# Mutating a nanobody against a DNA ligase D phosphoesterase

The target was DNA ligase D 3'-phosphoesterase domain-containing protein.

Target sequence: MPTFVVHEHWATAHHFDFRLEMDGVLKSWAVPKGPPLESGTKRLAIAVEDHALEYGSFEGTIPEGGYGAGKVTIWDRGEYVLMEREPHMILIDIQGARLRGPYVLIFMKEERGQEQWLLFKKSS

Starting nanobody, numbered sequentially: QLQLVESGGGLVQAGGSLRLSCTASGSTDDMGWFRQGPGKEREFVAVIDGDGGSTYYVDSVKGRFTISRDNAKNTLYLQMNSLKSEDTAVYYCAADSATDTKKFYWGKGTRVTVSS

All structures and binding outcomes here were computational predictions, and none was measured.

## The edges of the interface

Binder mutation Lys102→Tyr raised predicted affinity. Lysine had only grazed target Met83 and Glu84, whereas tyrosine lay against target Met83 and Pro102, a nonpolar patch that plausibly suited a ring. The backbone of binder Arg42 also gained a hydrogen bond to target His88. This mutant became the working design.

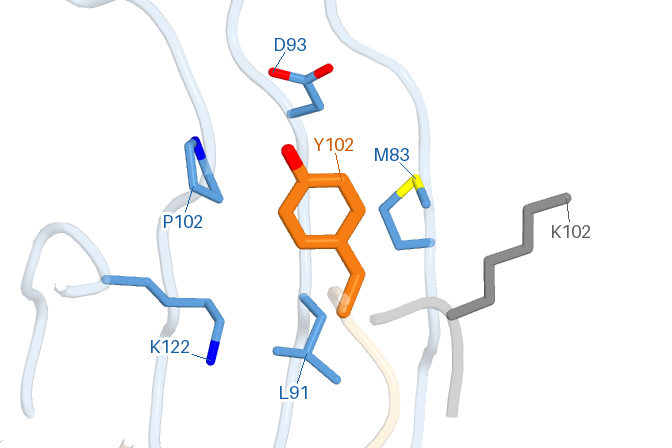
Binder Lys102→Tyr, with the old side chain gray, the new one orange, and target Met83, Leu91, Asp93, Pro102 and Lys122 blue. Each close-up shows one of several predicted models, with close polar atoms joined by dashes; the text goes by what most predictions agree on, which may be fewer bonds.

Ser54→Ile made the modelled interaction far weaker and was discarded. The binder's serine had hydrogen-bonded to target Lys42 and the backbone of target Gly40. The mutant could not be placed reliably, so the lost hydroxyl and added bulk were only inferred causes.

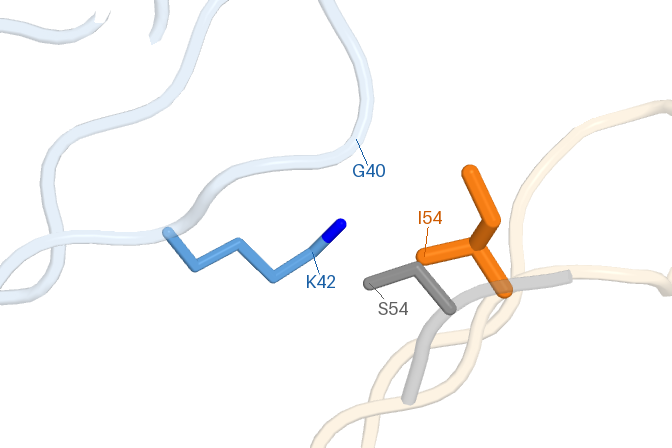
Binder Ser54→Ile beside target Gly40 and Lys42.

## Around the target's C-terminal tail

With Asp29→Glu, predicted affinity hardly moved, and the binder kept aspartate. Glutamate rested against target Ser123, giving up the salt bridge to target Lys122 and hydrogen bonds to Ser123 and Ser124. Among several shifts elsewhere, a new salt bridge from binder Asp59 to target Lys109 may have compensated.

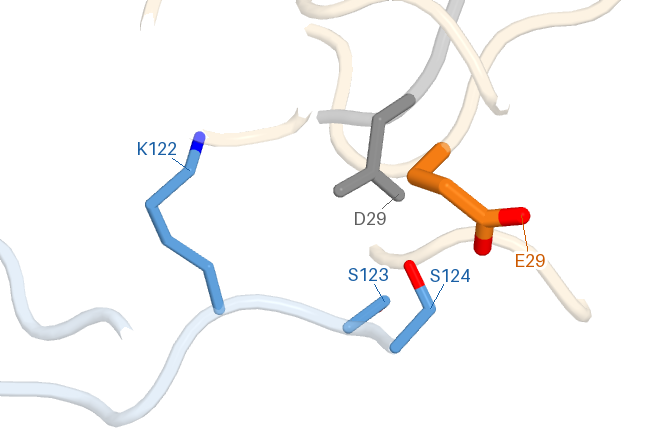
Binder Asp29→Glu with target Lys122, Ser123 and Ser124.

The predicted effect of Gly50→Ser was about neutral, so it was not kept. The backbone at binder position 50 gained a hydrogen bond to target Ser123, and other hydrogen bonds formed along the tail. Losses perhaps offset these, including salt bridges from binder Asp30 to target Lys122 and binder Asp49 to target Lys42.

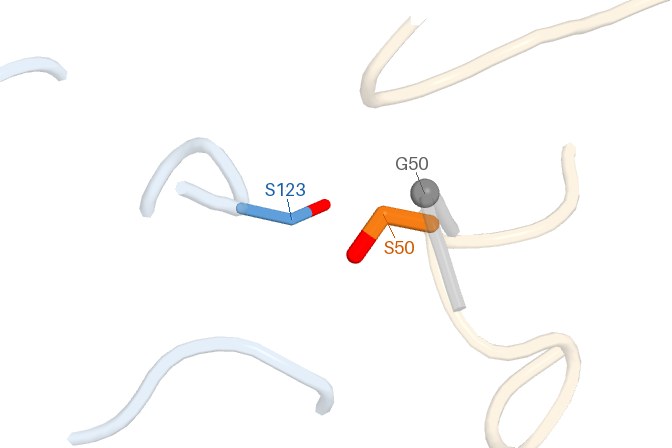
Binder Gly50→Ser next to target Ser123.

Gly50→Lys left the modelled interaction about as strong as before, and glycine stayed. The same backbone bond to target Ser123 appeared and the same salt bridges disappeared. Such similar behavior from serine and lysine suggested that the backbone mattered more here than the side chain's chemistry.

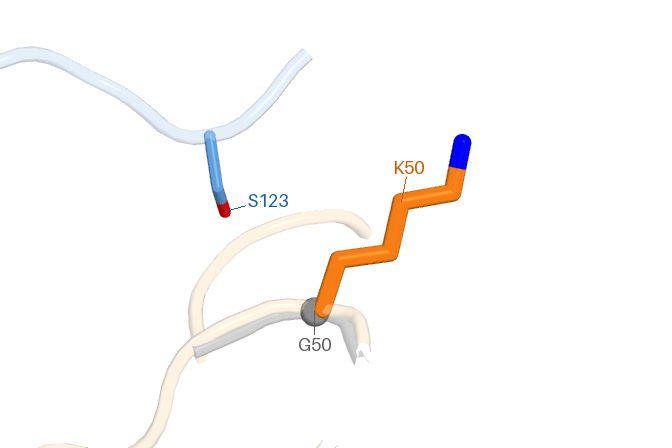
Binder Gly50→Lys next to target Ser123.

The Asp96→Thr mutant was predicted to bind far more tightly and became the working design. Threonine touched target Lys122 without aspartate's salt bridge, and binder Asp30 lost its bridge to that lysine too, while binder Asp29 engaged target Ser123 and Ser124 more closely. The cluster of acids around one lysine may have cost more in repulsion and lost hydration than it repaid.

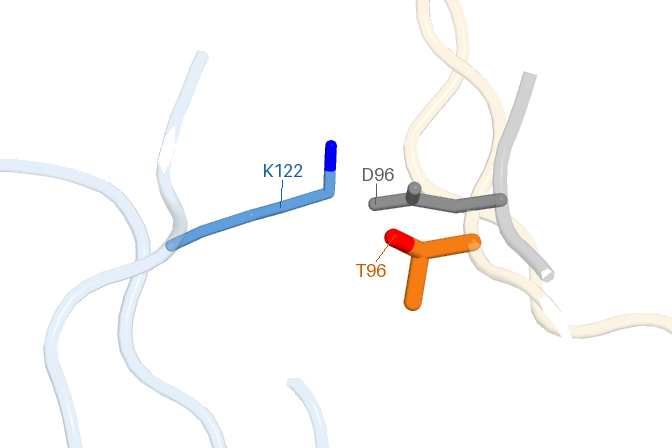
Binder Asp96→Thr with target Lys122.

## The patch around target Met108

Predicted affinity fell sharply with Tyr56→Leu, which was dropped. The binder's tyrosine had lain against target Lys42, Met108 and Leu118. No trustworthy complex emerged for the mutant, but a shorter, branched side chain probably could not cover this patch as a flat ring did.

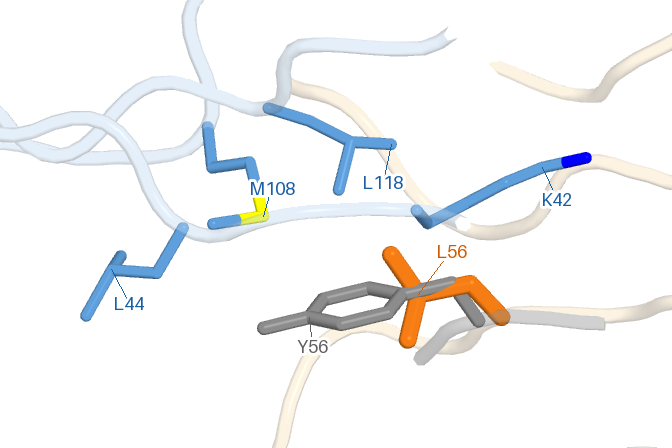
Binder Tyr56→Leu among target Lys42, Leu44, Met108 and Leu118.

Tyr56→Phe weakened the modelled interaction, so the binder retained tyrosine. Phenylalanine still met target Lys42, Met108 and Leu118. The hydroxyl therefore seemed to contribute, although the contacts did not show how.

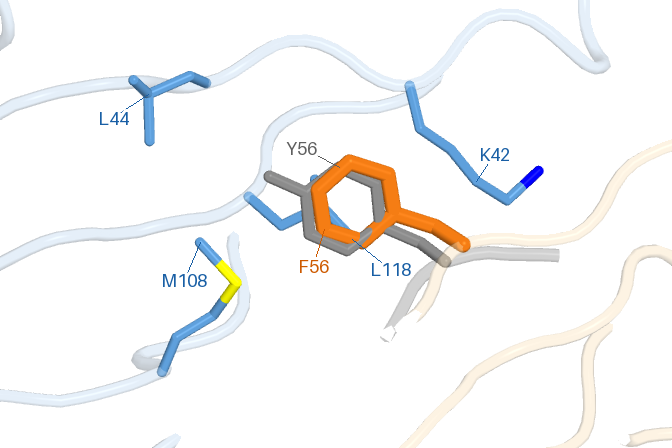
Binder Tyr56→Phe among target Lys42, Leu44, Met108 and Leu118.

## Between target Met83 and the tail

Tyr102→Thr made little difference to predicted affinity and was not adopted. In the working design, tyrosine reached target Met83, Leu91, Pro102 and Lys122, while threonine only skimmed the surface. Binder Phe104 picked up contacts with target Ile90, Leu91 and Val104, possibly making up for the missing ring.

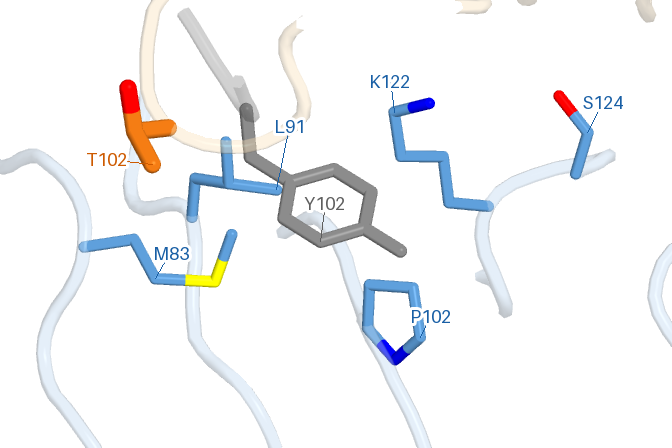
Binder Tyr102→Thr with target Met83, Leu91, Pro102, Lys122 and Ser124.

Asp29→Tyr had a strongly negative predicted effect and was rejected. The ring still touched target Ser123 and Ser124, but the hydrogen bonds to them vanished, as did the salt bridge to target Lys122. Since glutamate had been tolerated earlier without those bonds, either negative charge itself mattered or binder Asp29 had grown more important after Asp96→Thr.

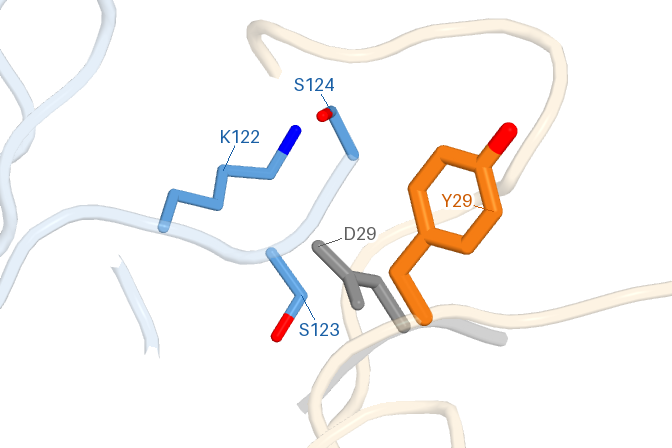
Binder Asp29→Tyr with target Lys122, Ser123 and Ser124.

The Thr96→Leu mutant was predicted to bind more weakly, and threonine stayed. Both side chains touched target Lys122, but with leucine, binder Asp29 lost its hydrogen bonds to the backbone of target Ser123 and Ser124. The larger residue may have nudged the tail, at a cost that binder Asp30's restored salt bridge to Lys122 did not cover.

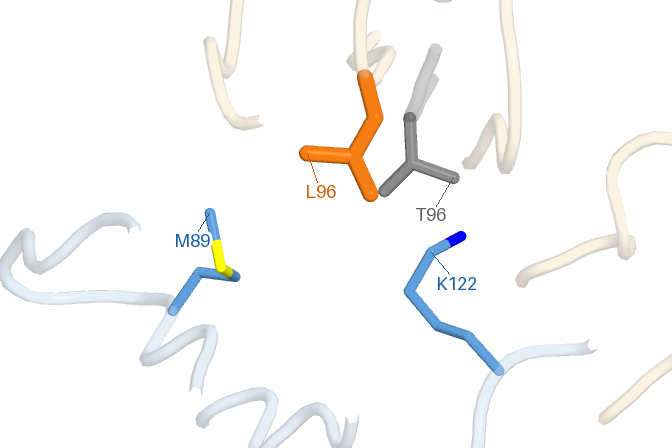
Binder Thr96→Leu near target Met89 and Lys122.

Tyr102→Asp lowered predicted affinity and was set aside. Aspartate lost the ring's packing and only brushed target Met83, Glu84 and Leu91. Threonine had made equally little contact without penalty, which pointed to the negative charge, poorly suited to a nonpolar patch beside a glutamate.

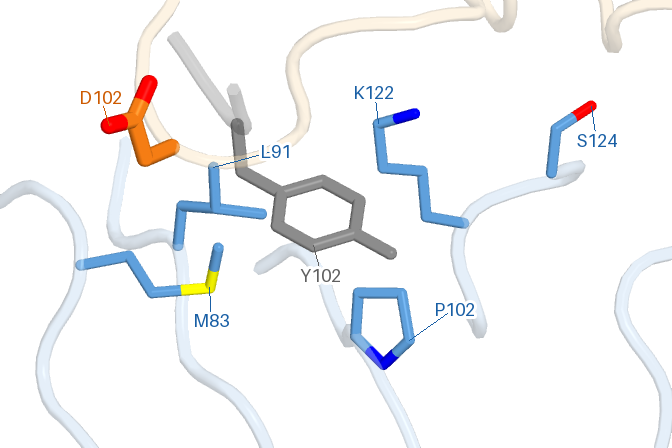
Binder Tyr102→Asp with target Met83, Leu91, Pro102, Lys122 and Ser124.

## Beside target Lys42

After Val47→Trp, the modelled interaction became much weaker, and valine was retained. It had sat against target Lys42, whereas the mutant gave no dependable binding geometry. The large indole presumably did not fit the space.

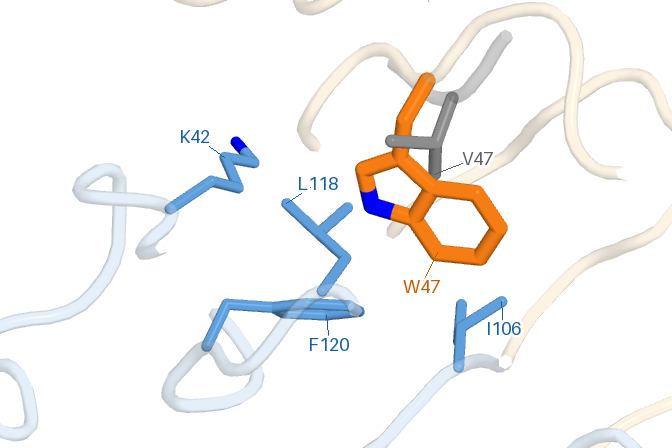
Binder Val47→Trp among target Lys42, Ile106, Leu118 and Phe120.

For Asp49→Asn the predicted effect was negative, so aspartate stayed. Both residues made only marginal contact with target Gly40, Lys42 and Ser123, which left the result unexplained. One possibility was a loss of longer-range attraction to that lysine.

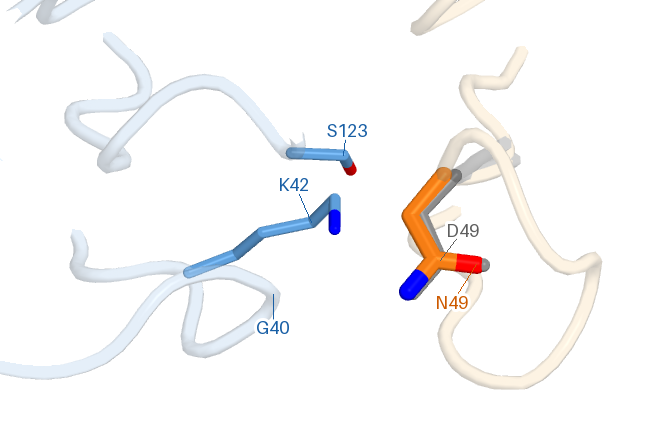
Binder Asp49→Asn near target Gly40, Lys42 and Ser123.

## The target's Met83 patch and loops

The reversion Tyr102→Lys left predicted affinity essentially unchanged, and the working design kept tyrosine. Of the ring's partners, lysine held only target Met83, but binder Phe104 gained target Ile90 and Leu91, and binder Thr101 reached target Lys122. Tyrosine's earlier advantage apparently depended on context, fading once binder Thr96 was present.

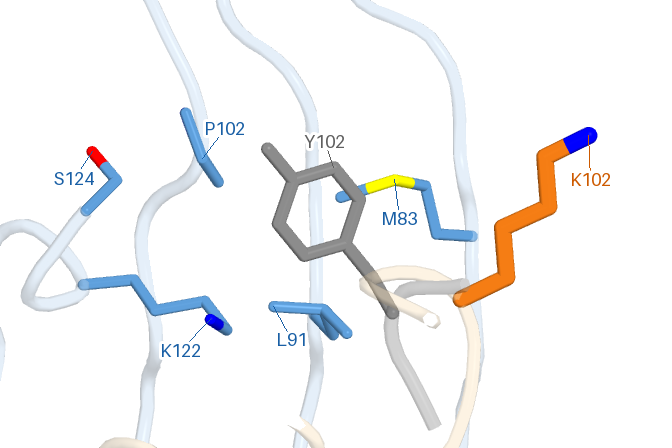
Binder Tyr102→Lys with target Met83, Leu91, Pro102, Lys122 and Ser124.

Gly50→Ala strengthened the modelled interaction and entered the working design. Where glycine had scarcely reached target Ser123, alanine's backbone hydrogen-bonded to it, though binder Asp29 lost hydrogen bonds to the tail. Serine and lysine had made the same bond without benefit, so it could not alone explain the gain. A methyl group may have steadied the loop with little bulk, but alanine was also the only one tried alongside binder Thr96.

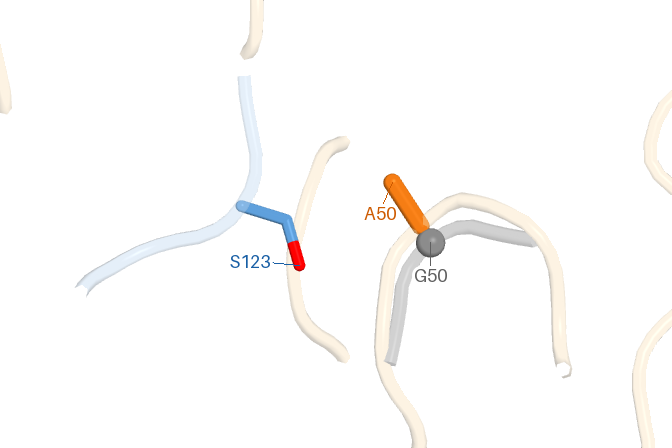
Binder Gly50→Ala next to target Ser123.

With Ser54→Asp, the nanobody was predicted to bind more weakly, so serine remained. Aspartate stayed against target Gly40 but lost the hydrogen bonds to its backbone and to target Lys42, forming no salt bridge in return. Together with the isoleucine result, this suggested a need for a small hydroxyl side chain able to donate and accept hydrogen bonds.

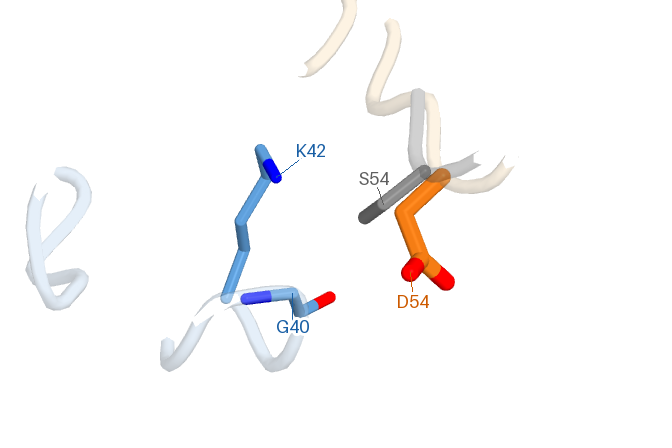
Binder Ser54→Asp beside target Gly40 and Lys42.

## The whole interface

The best design carried Gly50→Ala, Asp96→Thr and Lys102→Tyr. Its interface was modelled with confidence, and it was predicted to bind far more tightly than the starting nanobody.

Final sequence: QLQLVESGGGLVQAGGSLRLSCTASGSTDDMGWFRQGPGKEREFVAVIDADGGSTYYVDSVKGRFTISRDNAKNTLYLQMNSLKSEDTAVYYCAATSATDTYKFYWGKGTRVTVSS

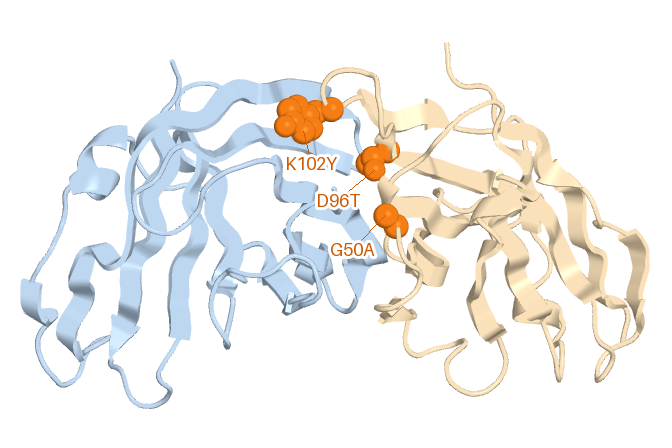
The final complex, with the target pale blue, the binder pale orange and the side chains that differ from the start as orange spheres.

At the target's tail, the predictions favored selective placement of acids. Small, neutral binder Thr96 beside target Lys122 gave the largest gain, outperforming aspartate and leucine. An acid was preferred to tyrosine at binder position 29, and alanine was favored at 50, by target Ser123.

Around target Gly40 and Lys42, they favored the binder's original residues: compact Val47, negatively charged Asp49, hydrogen-bonding Ser54, and Tyr56 with both ring and hydroxyl. Binder Phe34, Phe44, Phe104 and Trp106 covered the target's strands and His88 in the model but were never mutated. Binder position 102 was more permissive, accepting tyrosine, threonine or lysine once Thr96 was present.

The predictions argued against aspartate at binder positions 54 and 102, and most strongly against bulky replacements at 29, 47 and 54 or loss of the aromatic ring at 56.